# A minibinder against phosphoserine transaminase

The starting design, an 85-residue minibinder, lay with its third and fourth helices against phosphoserine transaminase from Bacteroidota.

Target sequence: MPISQASFVGGVQEMEKRNEEKGRTLYNEIDTNPLFKGTTAVEDRSLMNPTFVMNKPEMENEFAKFAEEQGLNGILGHRSVGGFRTSTYNAMPLESVQHLVWVMQEFAKTHA

Starting binder: GRAEKRRRLAPITRAFDRELRRARRTGRVDQEALQRLFRLAAAEVPEAAEAEVERLYKYFRKALRHGNLPSARFLFMQVVKRALQ

Here is the predicted structure of the unmutated complex.
Amino acid sequence: MPISQASFVGGVQEMEKRNEEKGRTLYNEIDTNPLFKGTTAVEDRSLMNPTFVMNKPEMENEFAKFAEEQGLNGILGHRSVGGFRTSTYNAMPLESVQHLVWVMQEFAKTHA
Amino acid sequence: GRAEKRRRLAPITRAFDRELRRARRTGRVDQEALQRLFRLAAAEVPEAAEAEVERLYKYFRKALRHGNLPSARFLFMQVVKRALQ
Repeated sequence: MPISQASFVGGVQEMEKRNEEKGRTLYNEIDTNPLFKGTTAVEDRSLMNPTFVMNKPEMENEFAKFAEEQGLNGILGHRSVGGFRTSTYNAMPLESVQHLVWVMQEFAKTHA
Repeated sequence: GRAEKRRRLAPITRAFDRELRRARRTGRVDQEALQRLFRLAAAEVPEAAEAEVERLYKYFRKALRHGNLPSARFLFMQVVKRALQ
């Protein structure tokens, strides 16, 4: 079934491109936002569940609430050990990651 | 029930996406039309979630003022999802 085989391959490659774009979008913000920083060496970064912390850990509860108010509680997890874990893989739309990035930027405007 | 809400929400969601395509094509965001569509979807949300929807609406209007269409759509879809719970 050459048509279905080609469609399947294209589907996997498209999904990988979207996962890479989501990862790039979020990690760029983590790396450039003055309130946030990554927790993993660049070469070891996961595209499935990116993690990050805040430069001032005492602001994490306020950021978590700010993000929850804007619908991000299903995407962003506030870890008990500190920091945040995101779920960005596969079915998560790029627009959801773009919204998270915007929320991070908006928080920085009022707290940096 | 949920099936009836889905039937009412589907045309609202299609109209919302149509307005976003228009905004991307023209460079102009019809904030009043998108706000009206948000309120129509919000009417399907249970009373218990009214405070949540008001917070989403506040941030939705801010996204529209900044032309942030991905955030606007995300916030609109949270209302749709909440209505269908």

Binder helix 3 set Arg55, Leu56 and Tyr59 against the target helix bearing Glu69 and Gln70, while binder Lys62, Ala63 and loop residue Asn68 gathered around target Trp102. From helix 4, Ser71, Phe74 and Leu75 met target His99. Binder Lys62 and Arg73 formed salt bridges with target Glu106 and Glu95, respectively.

All structures and binding changes described here were computed, not measured in a laboratory.

## 1. p.Leu56Gln, p.Ala63Asp and p.Pro70Asn

With these three swaps, the binder was expected to bind far less tightly. The original side chains had touched target Gln70, Trp102, and Glu95 and Gln98, respectively; the variant could not be placed reliably. Polar groups may have suited these nonpolar contacts poorly, but no single swap could be blamed.

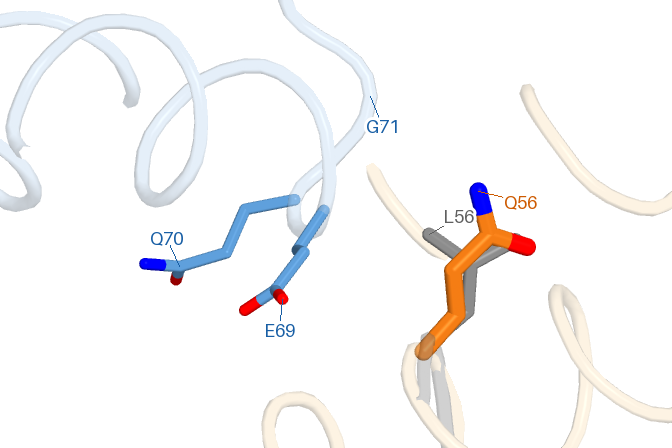
p.Leu56Gln, laid onto the earlier pose near target Glu69, Gln70 and Gly71, with the old side chain gray, the new orange and target residues blue. Only one of the repeated predictions is pictured each time, with dashes for its possible hydrogen bonds; the discussion ignores those that don't recur across predictions.

## 2. p.Phe74Trp

According to the prediction, p.Phe74Trp made the binder much worse at holding the target. Phenylalanine had nestled among target Gly71, Leu72, Ile75, Ser96 and His99, whereas tryptophan gave no dependable arrangement. The site probably required a close fit that the larger indole could not provide.

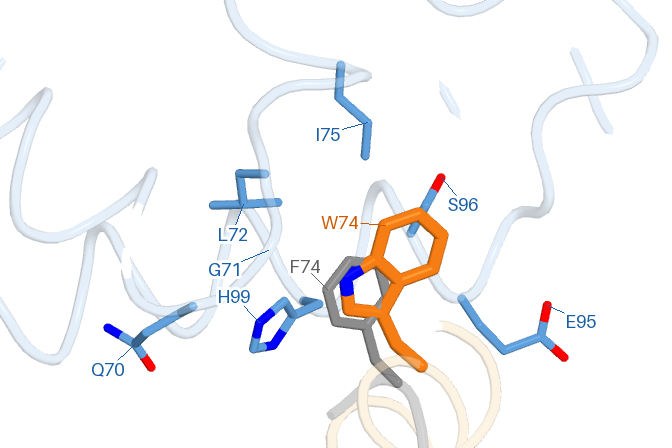
p.Phe74Trp beside target Gly71, Leu72, Ile75, Ser96 and His99.

## 3. p.Arg55Gly, p.Tyr59Thr and p.Phe74Leu

The computed verdict on this trio was sharply reduced binding, and its docking was uncertain. Binder Arg55 had rested on target Glu69, while Tyr59 had covered target Phe66, Glu69 and Gln70 and hydrogen-bonded to Glu69. All three replacements were smaller and presumably filled less of the interface, though their effects could not be separated.

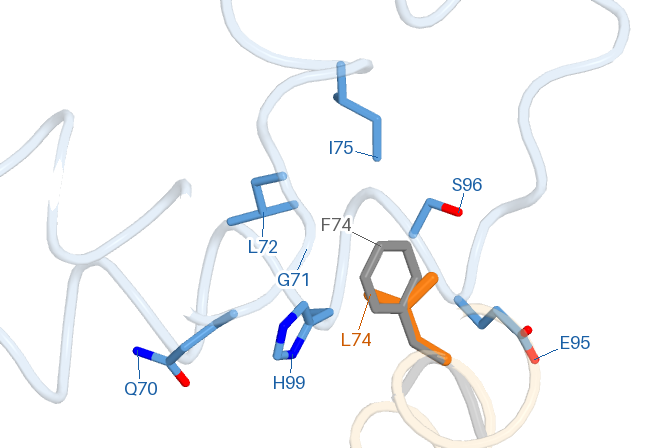
p.Phe74Leu, laid onto the earlier pose near target Leu72, Ile75 and His99.

## 4. p.His66Gln

Basically, p.His66Gln pushed predicted binding upward. The helix 3 histidine had made no lasting contact; glutamine lay against target Trp102 and hydrogen-bonded to it and to Glu106, while binder Pro70 lost touch with target Glu95. A flexible amide can both donate and accept hydrogen bonds, but the gain could equally have come from removing an awkward histidine. This variant became the running best.

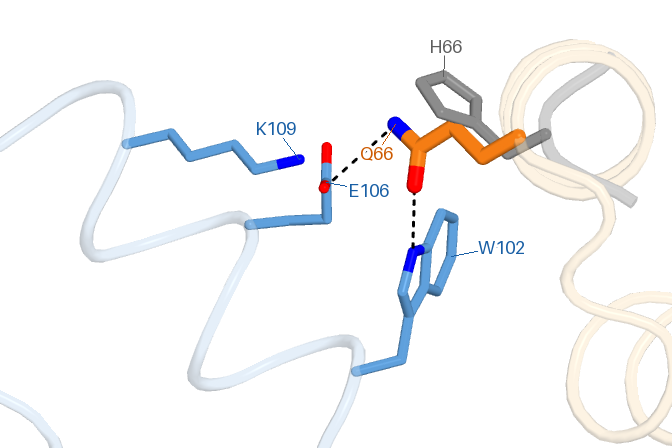
p.His66Gln beside target Trp102, Glu106 and Lys109.

## 5. p.Gln35Glu, p.Glu50Gly and p.Leu56Tyr

This variant was predicted to bind more strongly than the running best. Binder positions 35 and 50, in helices 2 and 3, had no steady hold on the target before or after. Tyr56 kept the leucine's contact with target Gln70 and also reached Gly71, where the absence of a side chain leaves room for a ring. That was a plausible but unisolated contribution, and all three swaps were carried forward.

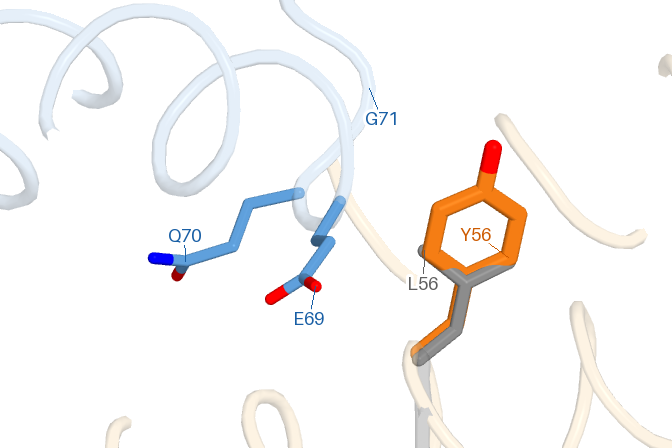
p.Leu56Tyr beside target Glu69, Gln70 and Gly71.

## 6. p.Phe74Ser

With p.Phe74Ser, the binder was expected to bind far less tightly. In the running best, the ring touched target Gly71, Ile75, Glu95, Ser96 and His99; serine left the complex without a trustworthy model. A small hydroxyl side chain presumably could not fill that space, again suggesting a need for fit.

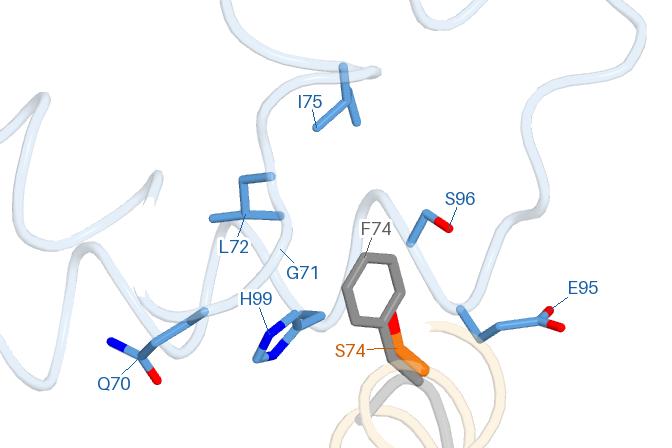
p.Phe74Ser beside target Gly71, Ile75, Glu95, Ser96 and His99.

## 7. p.Arg55Thr, p.Ala63Asn and p.Phe74Ala

According to the prediction, these swaps made the binder much worse at holding the target, and its position became uncertain. They altered the contacts with target Glu69, Trp102 and the site around Ile75. Losing the binder's Phe74 ring might have sufficed, given the serine result, but the other swaps could have contributed.

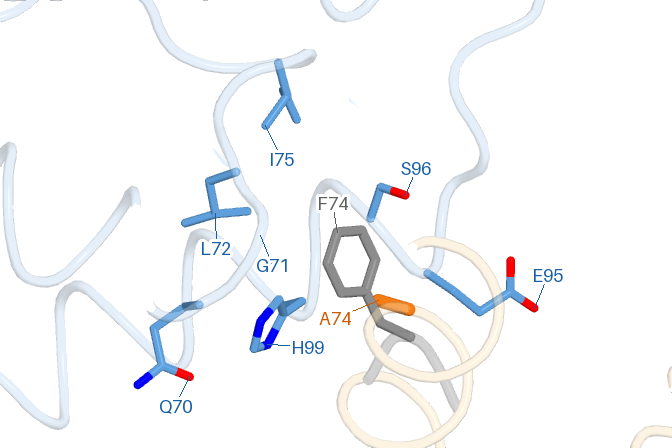
p.Phe74Ala beside target Gly71, Ile75, Ser96 and His99.

## 8. p.Ala43Arg

The computed verdict on p.Ala43Arg was improved binding. Neither residue at this helix 2 position held any steady contact with the target, so the interface offered no explanation. Arg43 joined the running best.

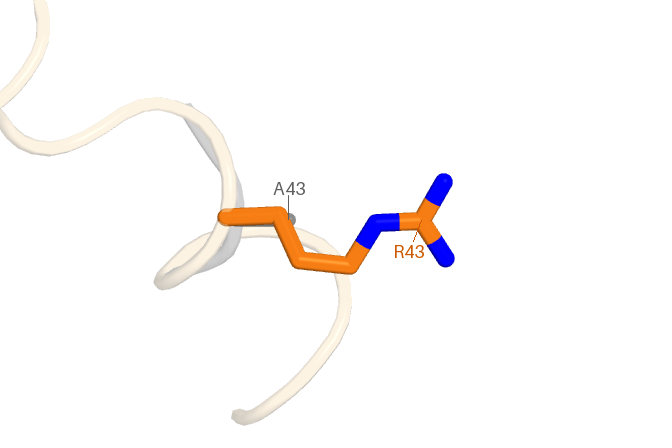
p.Ala43Arg, with no target residue near enough to be drawn.

## 9. p.Leu75Phe

Basically, p.Leu75Phe pushed predicted binding steeply downward. Phenylalanine retained the leucine's contacts with target Gln70 and His99 and added Trp102, while binder Arg55 gained a hydrogen bond to the backbone of target Glu69. However, binder Tyr56 lost target Gln70, and binder Tyr59 lost its hydrogen bond to target Glu69. The bulkier ring may have disturbed the seating of helix 3.

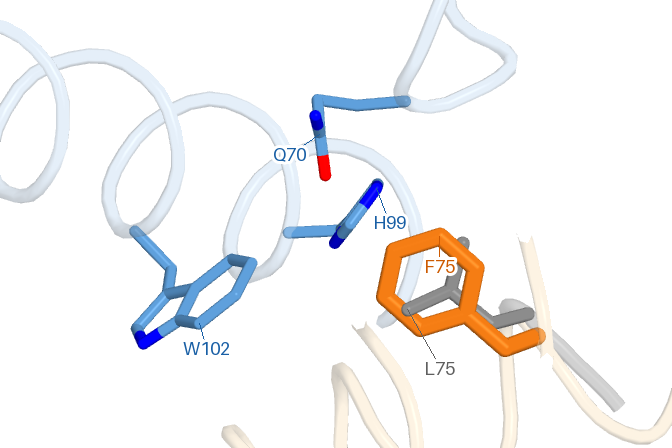
p.Leu75Phe beside target Gln70, His99 and Trp102.

## 10. p.Gln66Ala

The p.Gln66Ala variant was predicted to bind about as strongly as the running best. Alanine only grazed target Trp102 and gave up the hydrogen bonds to Trp102 and Glu106. Those bonds therefore seemed dispensable, and the earlier gain may have owed more to removing histidine. Gln66 stayed.

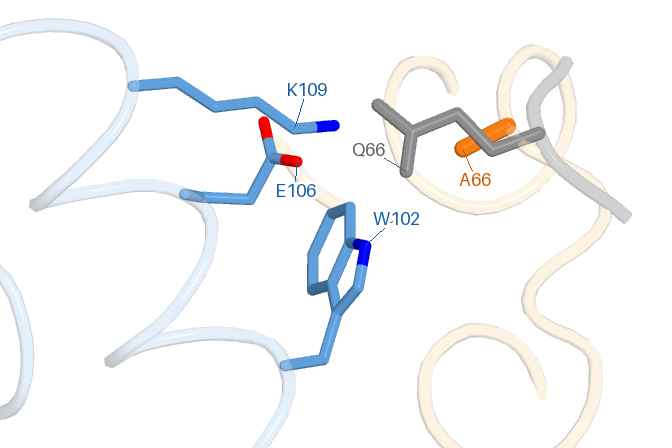
p.Gln66Ala beside target Trp102, Glu106 and Lys109.

## 11. p.Asn68Ile

With p.Asn68Ile, the binder was expected to bind far less tightly. The asparagine, between helices 3 and 4, had leaned on target Trp102; the variant found no convincing placement. Asparagine readily adopts turn conformations that branched isoleucine resists, so the loop's shape may have suffered.

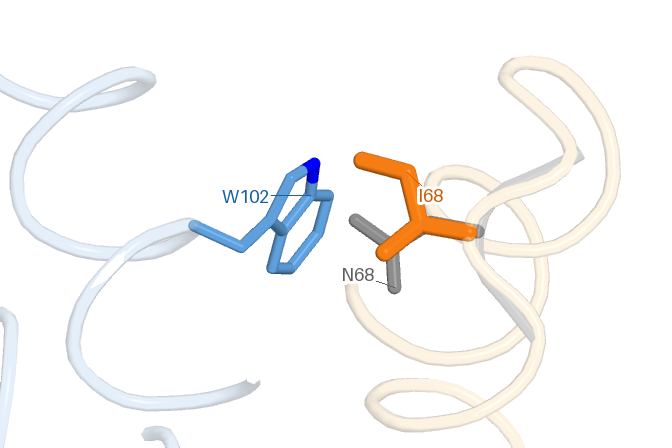
p.Asn68Ile, laid onto the earlier pose beside target Trp102.

## 12. p.Pro70Arg

According to the prediction, p.Pro70Arg made the binder much worse at holding the target. Arginine kept the proline's contact with target Gln98 and added a hydrogen bond to it, and binder Tyr56 picked up target Glu69. These additions did not explain the decline; proline's rigidity may have mattered near the start of helix 4.

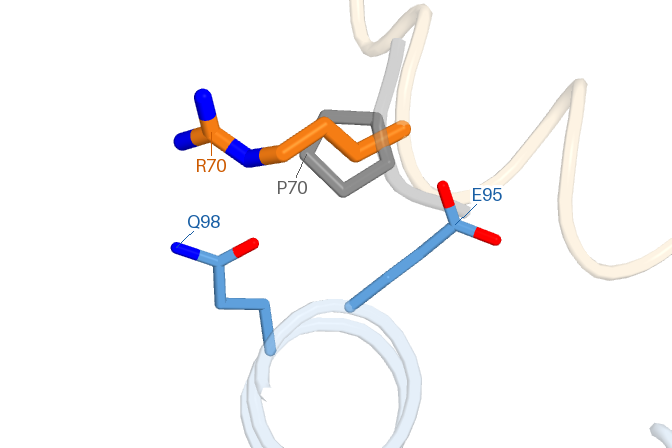
p.Pro70Arg beside target Glu95 and Gln98.

## 13. p.Arg55Ile

The computed verdict on p.Arg55Ile was essentially unchanged binding. Isoleucine rested on target Glu69 as arginine had, suggesting that the positive charge contributed little. The swap was not kept.

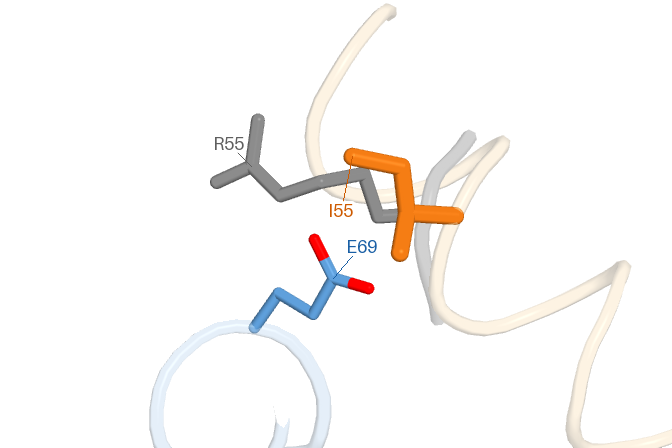
p.Arg55Ile beside target Glu69.

## 14. p.Pro70Asp

Basically, p.Pro70Asp pushed predicted binding downward. Aspartate still touched target Gln98 and also met Glu95, bringing two negative charges together. Repulsion was possible, but since arginine had fared even worse, loss of the proline ring was the likelier common cause.

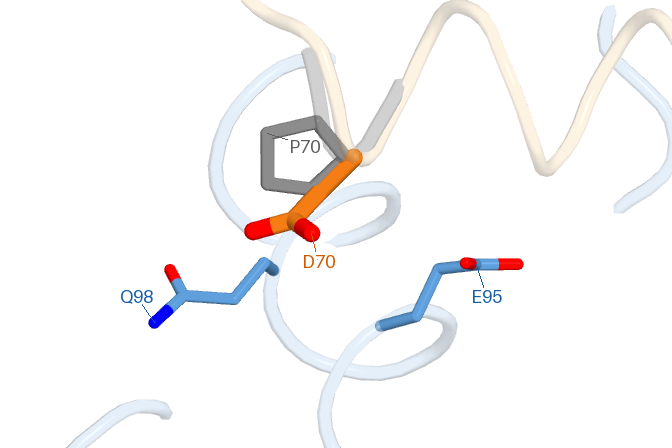
p.Pro70Asp beside target Glu95 and Gln98.

## 15. p.Arg55Phe

The p.Arg55Phe variant was predicted to bind about as strongly as the running best, which it did not replace. The ring took over the contact with target Glu69, which binder Tyr56 now touched too. This position apparently accommodated aromatic bulk without profiting from it.

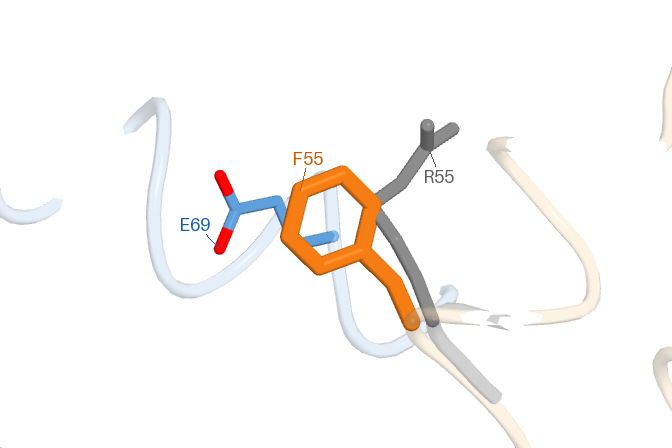
p.Arg55Phe beside target Glu69.

## 16. p.Ala63Phe, p.Arg73Ala and p.Leu75Ala

With these three swaps, the binder was expected to bind far less tightly. Binder Phe63 reached target His99 as well as Trp102, but Ala73 touched target Glu95 without the salt bridge, and Ala75 let go of target Gln70 and His99. The binder shifted: its Met77 met target Pro93, while its Arg55, Tyr56 and Tyr59 lost target Glu69, Gln70 and Phe66, respectively. Redistributed bulk may have unseated helix 3, though no swap was tested alone.

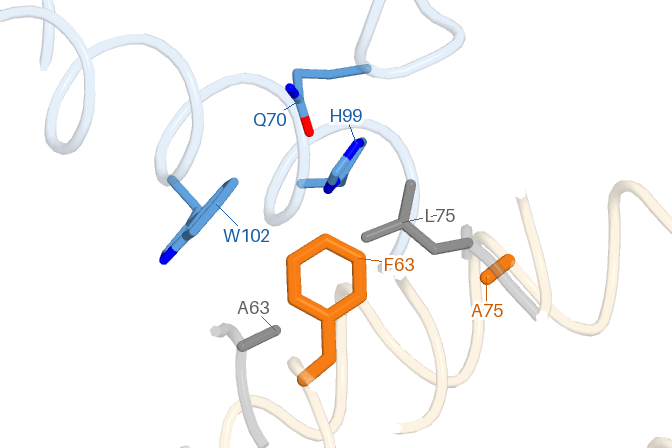
p.Ala63Phe and p.Leu75Ala beside target Gln70, His99 and Trp102.

## 17. p.Arg55Met

According to the prediction, p.Arg55Met made the binder no better or worse at holding the target. Methionine preserved the contact with target Glu69, joined by binder Tyr56, again suggesting that uncharged packing sufficed. Arg55 remained.

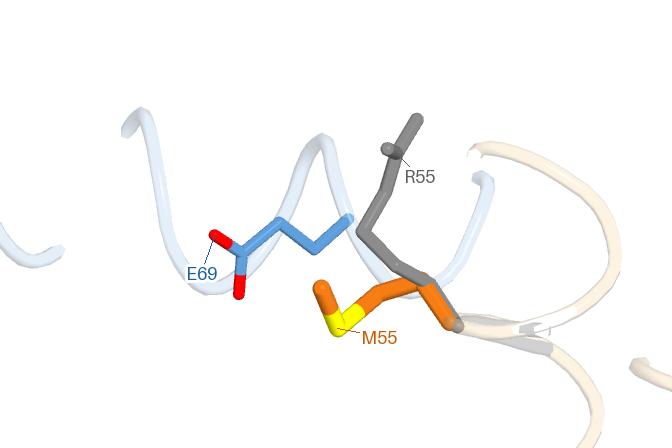
p.Arg55Met beside target Glu69.

## What the target wanted

The best design came from variant 8 and carried p.Gln35Glu, p.Ala43Arg, p.Glu50Gly, p.Leu56Tyr and p.His66Gln. It had a confidently modelled interface and was predicted to bind far better than the start.

Final binder: GRAEKRRRLAPITRAFDRELRRARRTGRVDQEALERLFRLAAREVPEAAGAEVERYYKYFRKALRQGNLPSARFLFMQVVKRALQ

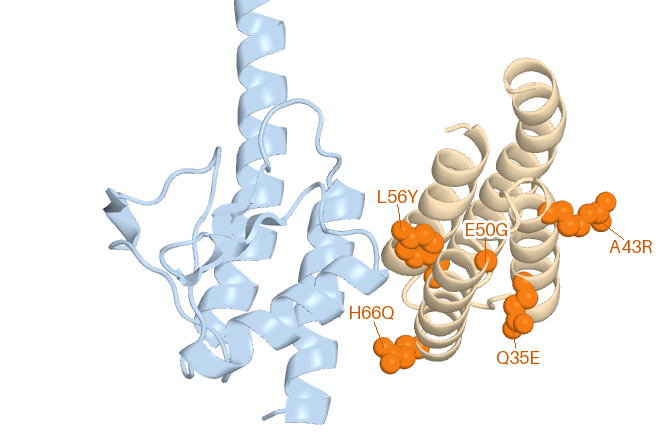
The final complex, with the target pale blue, the binder pale orange and side chains that differ from the start as orange spheres.

The predictions favored a binder with closely fitted side chains on helix 4: phenylalanine at 74 against target Gly71, Ile75, Ser96 and His99, and leucine at 75 against target Gln70 and His99. They also favored keeping binder Asn68 and Pro70, perhaps to shape the loop and helix start.

The best model also used binder Tyr56 and Tyr59 along target Gln70, a small Ala63 against target Trp102, and Arg73 paired with target Glu95, though these were changed only in combinations. The binder's Lys62 salt bridge and Ser71 hydrogen bond went untested. Binder position 55 tolerated arginine, isoleucine, phenylalanine or methionine, and position 66 glutamine or alanine. Arg43 was favored for no visible reason.

The changes to avoid, by these predictions, were a larger or much smaller side chain at binder position 74, phenylalanine at 75, isoleucine at 68 and either charge at 70, even where a swap added contacts.